# Designing a minibinder against a fungal 3-hydroxyisobutyrate dehydrogenase

The target, mitochondrial 3-hydroxyisobutyrate dehydrogenase from Colletotrichum (possibly a single domain): MGLAMATNLQKHLSQKQTPNLRFYNRTESRGAILKQLGGIPSTIRELVANSDIIFLSLSDDAAVESVLVEMLEESPNHLDKKIVVDTTTIQPSTSVKAKLMLQERGANYVAAPVVGTFPTAAKGQLLWILAGKEASVDAVSPYIIGAMGRAAVILGEDVSLASLMKSIA

The starting 65-residue minibinder: SFEEEIEIELLRLLKKILGPNAKEFLKKFIEYFKEQGITSPEEMIKEIKKFIKLYKKIKDLMKND

This is the structural model for those sequences.
Amino acid sequence: MGLAMATNLQKHLSQKQTPNLRFYNRTESRGAILKQLGGIPSTIRELVANSDIIFLSLSDDAAVESVLVEMLEESPNHLDKKIVVDTTTIQPSTSVKAKLMLQERGANYVAAPVVGTFPTAAKGQLLWILAGKEASVDAVSPYIIGAMGRAAVILGEDVSLASLMKSIA
Amino acid sequence: SFEEEIEIELLRLLKKILGPNAKEFLKKFIEYFKEQGITSPEEMIKEIKKFIKLYKKIKDLMKND
């Protein structure tokens, strides 16, 4: 799922002549296709330092929490005004915790679970469920609709509501 | 009771939309919105209806896959 989204995002950035996608993946071989498309393999520190918008696509709640802790520890002075868009399927309470962790450093959290199959993801046709501050959702939407998704349903600012909605969809 | 009042108003609608697990989901919705500070049945019903309207929009969009 995450590799398909990142691939489509990198193609979108290349088509618009926008700076290339920085990416981090613990499994080095999974990033080869992104690198061939112009993606820049990065550490978490490098990714946070050089990106305004950071997408997460991880396995579970523990993985989200672990990555956020590492971002906060490795990049304490680089998170102000950053937007973290979390596409991971997690519990509503984890979404609230993630928002609060980032808010302490001036960063914004957008809950962004996706709906679709692997083939749908590969076509850039996922349905996105978004919740977060209106300004943050507006800022990230151009990188979602038409690149990684066919449509988005915006639930307002309550990040736990997006995770709740995903659980019943 | 509080829960019964909400069930009377909503359960038929939710069974139509969410299927046989509607009562389980209604319990989760009530718990969620209580945690958000909603204590009146009237307000709870309004919020649950609003959430279900968004769910229907998502399901309709999924049919166009």

The site combined a largely hydrophobic target helix (Leu161, Leu164, Met165, Ile168) with strand residues Leu127, Ile129 and Val153, bordered by Arg150 and Asp158 in loops. The binder's helix 2 lay against the target helix, while its helix 3 also reached the strands. Residues numbered up to 65 below are the binder's, and higher numbers are the target's.

All structures and binding effects here are a model's predictions, not measurements. Each mutant was built on the best design so far and compared with it.

## Helix 3 and the hydrophobic patch

The model suggested that F51R, I58V and L61H together lowered affinity. Phe51 had rested on the target helix, Ile58 on the strands and Met165, and Leu61 on Leu127. The mutant could not be placed reliably, perhaps because charge and polarity had entered an oily interface.

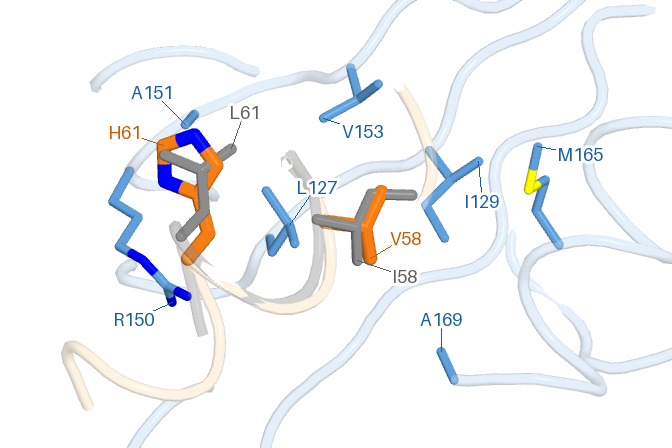
I58V and L61H near target Leu127, Ile129 and Val153, with old side chains gray, new ones orange and target residues blue. Here and below, any dashes link polar atoms that lie close in one sampled model; some don't hold up in repeat predictions, and the text doesn't count them.

With F51Y, Y55K, K57D and I58K in place, predicted binding fell. Again no dependable pose emerged. Lys57 had made no lasting contact, but Tyr55 and Ile58 had both covered Met165, where lysines would probably be costly to bury.

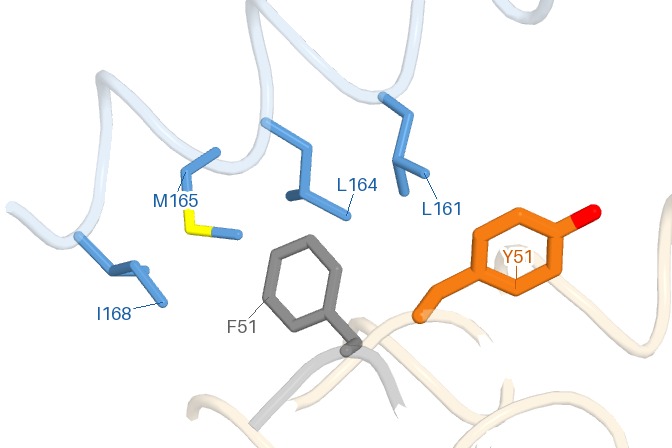
F51Y, overlaid on the earlier pose, beside target Leu161, Leu164, Met165 and Ile168.

Against the target, the Q36W, Y55M and L61W mutant was predicted to perform worse than the starting design. Gln36 had only grazed Asp158, whereas Leu61 had met Leu127 and hydrogen-bonded to Arg150 through the backbone. Tryptophan may have crowded that spot, but the uncertain pose left the cause open.

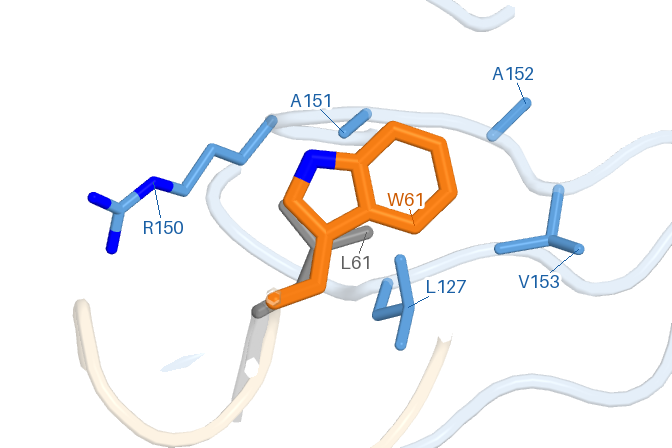
L61W near target Leu127, Arg150 and Val153.

## Helix 2 and the preceding loop

In our computational screen, F25A, Y32W and D65N were predicted to strengthen binding, and were carried forward. Ala25 still touched Ile168. Trp32 kept tyrosine's Ser160 hydrogen bond and Leu164 contact, exchanging Asp158 and Leu161 for Pro92. Asn65 lay against Arg150 without the former salt bridge. Elsewhere, Leu18 replaced Tyr55 on Ile168, and Lys28 gained a hydrogen bond to the Ser167 backbone. No single edit could be credited.

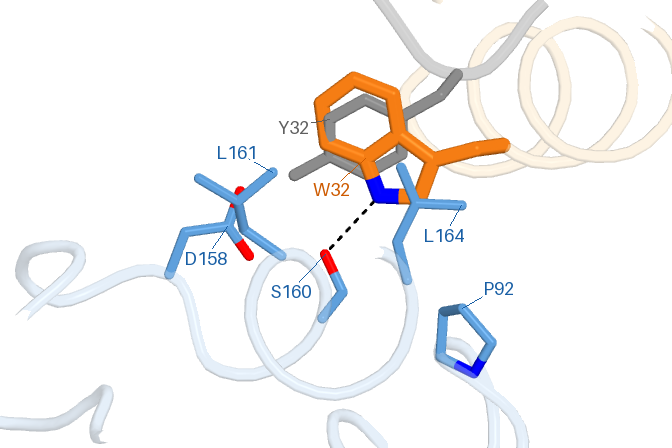
Y32W among target Pro92, Asp158, Ser160 and Leu164.

For P20G, predicted binding improved, and the edit was kept. Neither residue in this loop held on to the target, and Trp32 even lost Pro92, so the contacts did not explain the gain. Glycine may have eased the turn between helices 1 and 2.

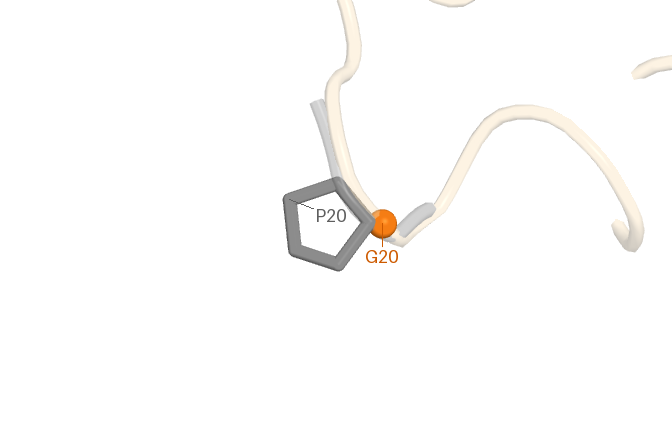
P20G, with no target residue close enough to be drawn.

The model suggested that K28H, K49R and L54I left affinity lower than before. His28 abandoned Ser167 for Ser160, Leu161 and Leu164, while Ala25 and Phe29 lost Ile168. Arg49 stayed clear of the target, and Ile54 added Met165 to its Leu155 contact. The rearrangement along helix 2 seemed the likelier cost.

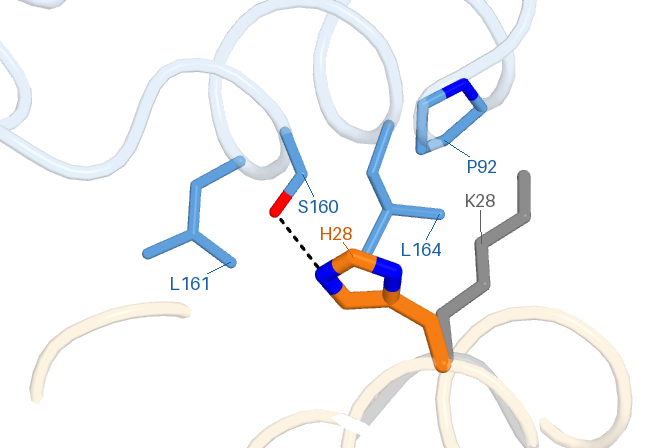
K28H near target Ser160, Leu161 and Leu164, with the old binder overlaid on the new pose.

## Along helices 2 and 3

With E35P, Y55L and K57P in place, computed binding dropped. Leu55 retained Met165 and Ile168 but lost Ala169. Pro35 gave up a faint touch on Pro92 and Ser93, and Pro57 left Val153. Proline cannot donate a backbone hydrogen bond, so it plausibly strained both helices.

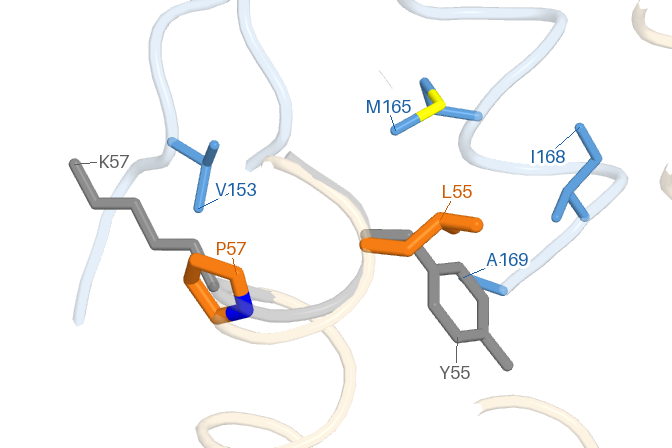
Y55L and K57P near target Val153, Met165, Ile168 and Ala169.

The K28N, I58M, L61Q and M62Y mutant was predicted to perform far worse than the best design so far. It had no trustworthy pose. The edits replaced the lysine bonded to Ser167 and the hydrophobic row over Ile129, Leu127 and Val115, so several supports may have failed at once.

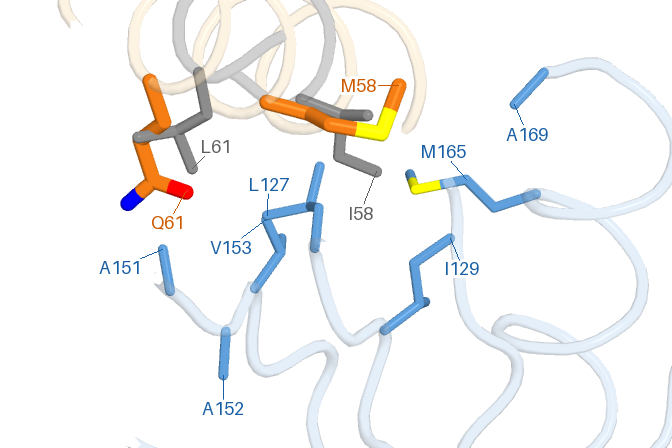
I58M and L61Q near target Leu127, Ile129, Val153 and Met165.

Our screen predicted stronger binding for Q36K with M62L, and both were retained. Where glutamine had only brushed Asp158, positively charged Lys36 formed a salt bridge. Leu62 kept Val115 and added Leu127, while Ile58 regained Leu127 and Trp32 reached Leu161. Charge pairing and snugger packing could both have contributed.

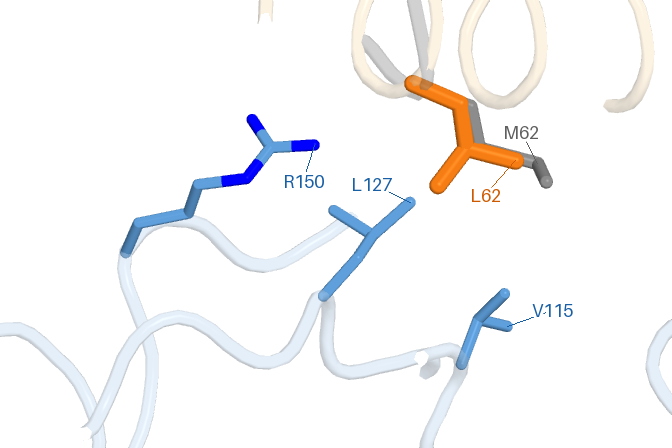
M62L beside target Val115, Leu127 and Arg150.

## Across the target helix

For K28H, F51I and K59M, predicted binding deteriorated sharply. His28 touched Ser167 without the hydrogen bond. Ile51 kept Met165 but traded Leu164 and Ile168 for Leu161, and position 59 remained out of contact. Trp32 also lost Leu161, and Asn65 its packing on Arg150, so the cost could not be assigned to one edit.

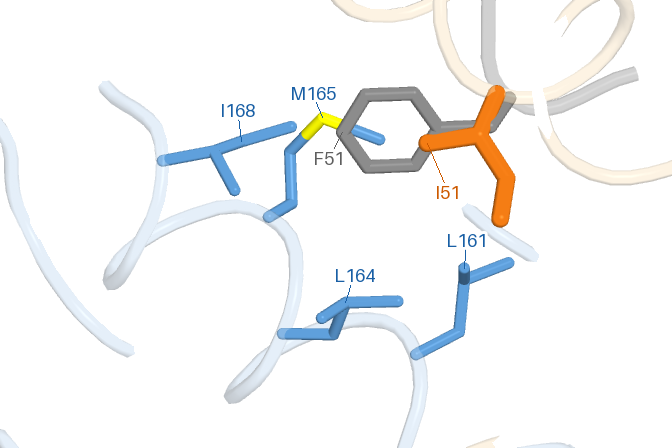
F51I facing target Leu161, Leu164, Met165 and Ile168.

The model suggested that K28H alone lowered affinity. Histidine bonded to Ser160 and lay on Pro92 and Leu164, while Trp32 lost Leu164 and both Ala25 and Phe29 lost Ile168. Lysine's long, flexible side chain apparently reached the Ser167 backbone in a way the shorter ring could not.

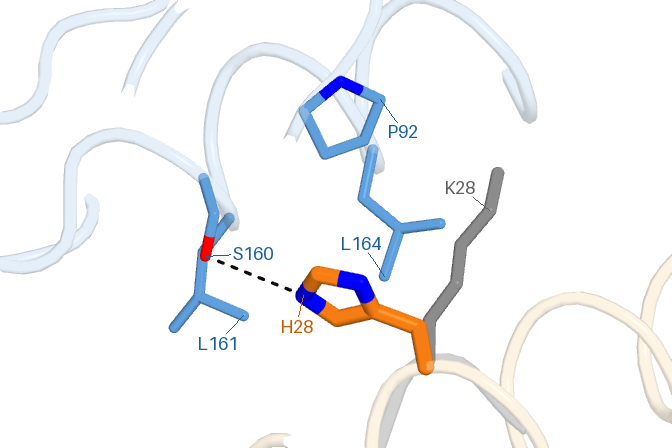
K28H near target Pro92, Ser160 and Leu164, with the old binder overlaid on the new pose.

With K28H and K57R in place, predicted binding fell steeply. His28 now rested on Ile168, again without the Ser167 bond, and Asn65 lost its hydrogen bond to Arg150. Arg57 merely skimmed Val153, as lysine had, so the size of the drop was not fully explained.

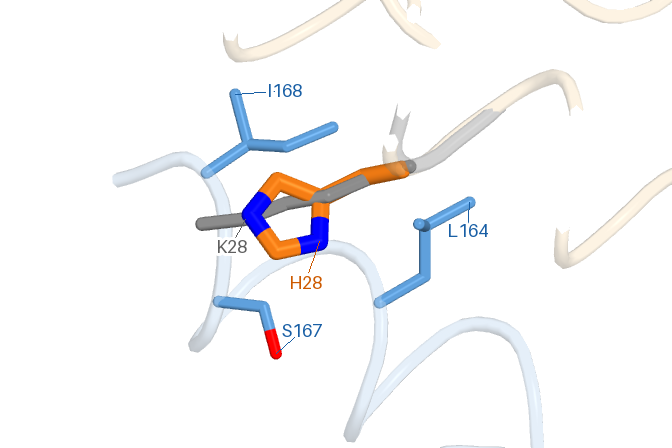
K28H near target Leu164, Ser167 and Ile168.

The F29I, F51I and K53R mutant was predicted to outperform the best design so far, and replaced it. Ile29 kept only Leu164 and Ile51 only Met165, while position 53 stayed off the target. Leu54 gained Met165 and Lys57 gained Val153, though other packing was lost. Smaller side chains may have let the helices settle differently. F51I had also appeared in a much poorer mutant, a reminder that a combination says little about each member.

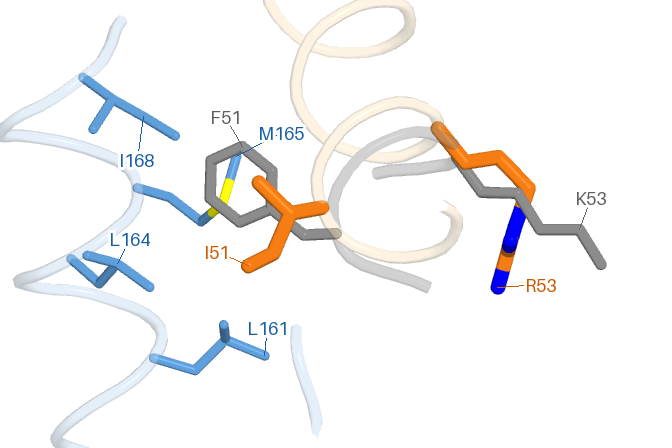
F51I and K53R, with target Leu161, Leu164, Met165 and Ile168.

In our screen, L18M, N21K, K50R and L54I were predicted to strengthen binding, and all were adopted. Met18, in helix 1, settled on Ile168, which leucine had by then scarcely reached. Lys21 grazed Ala169, and Arg50, like its predecessor, grazed Leu161. Ile54 held Leu155 and Met165 but released Leu161. Better coverage of Ile168 was a plausible, untested explanation.

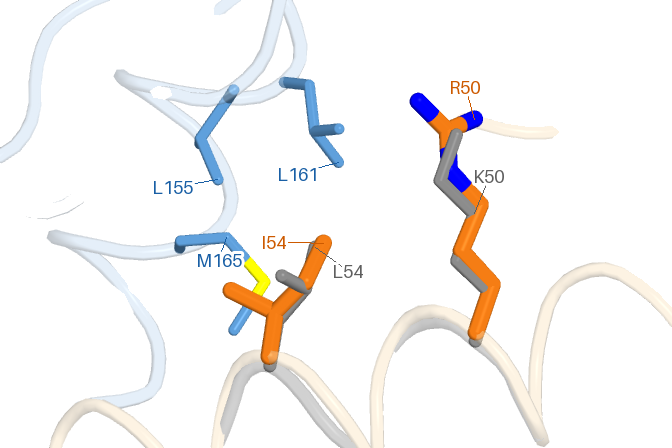
L54I and K50R near target Leu155, Leu161 and Met165.

## Helix 2 opposite Ser160 and Ser167

For W32K, predicted binding declined. Lysine formed a salt bridge with Asp158 and still touched Leu161 and Leu164, but lost Pro92 and the Ser160 hydrogen bond. A new charge pair apparently could not replace the broad indole ring.

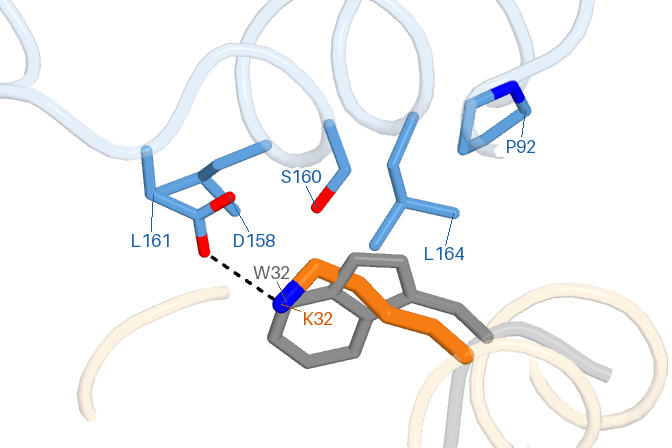
W32K among target Pro92, Asp158, Ser160 and Leu164.

The model suggested that W32D reduced affinity. Aspartate preserved the Ser160 hydrogen bond and Leu164 contact but lost Pro92 and Leu161, and Asn65 let go of Arg150. Together with W32K, this implied that the position needed hydrophobic bulk. A negative charge near Asp158 may also have hurt.

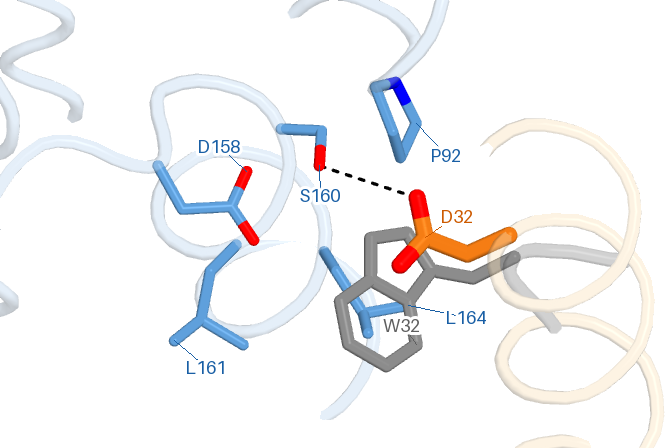
W32D near target Asp158, Ser160, Leu161 and Leu164.

With S1H, E24T, K28H and K46R in place, computed binding fell. Positions 1, 24 and 46 had no lasting target contact before or after. His28 kept Ile168 but lost Ser167, making that missing hydrogen bond the likeliest cause.

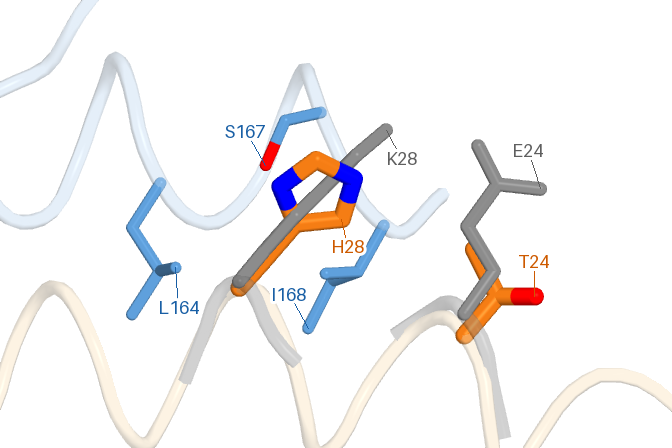
K28H and E24T, with target Leu164, Ser167 and Ile168.

## The assembled interface

The best design overall was the mutant that added L18M, N21K, K50R and L54I: SFEEEIEIELLRLLKKIMGGKAKEALKKIIEWFKEKGITSPEEMIKEIKRIIRIYKKIKDLLKNN

It also carried F25A, Y32W, D65N, P20G, Q36K, M62L, F29I, F51I and K53R. Its interface was modelled confidently, and its predicted binding was far better than the starting design's.

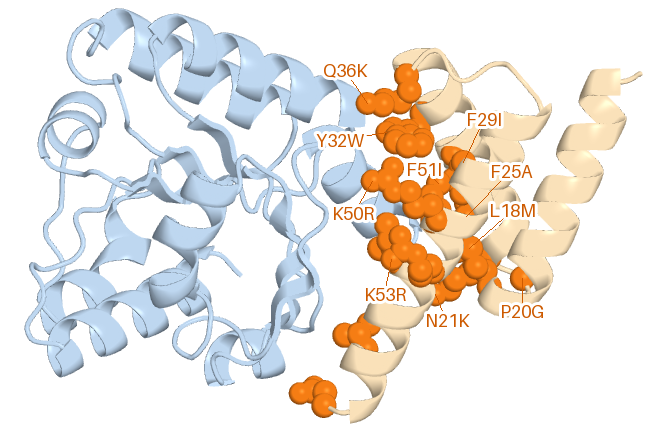
The final complex, with the target pale blue, the binder pale orange and side chains differing from the start shown as orange spheres.

The predictions favored a hydrophobic, largely aliphatic core. On helix 3, Ile51, Ile54 and Ile58 surrounded target Met165, Tyr55 met Ala169, and Leu61 and Leu62 covered Leu127. Met18 and Ala25 met Ile168, while Ile29 lay on Leu164.

Single edits gave the clearest preferences: Lys28 to reach the Ser167 backbone, Trp32 to cover Leu161 and Leu164 while bonding to Ser160, and glycine at loop position 20. Lys36 opposite Asp158 and Asn65 against Arg150 completed the polar rim, though neither was tested alone.

The predictions argued against histidine at 28 and lysine or aspartate at 32. On the weaker evidence of combined edits, they also disfavored prolines within the helices and charged or polar replacements along the hydrophobic face of helix 3.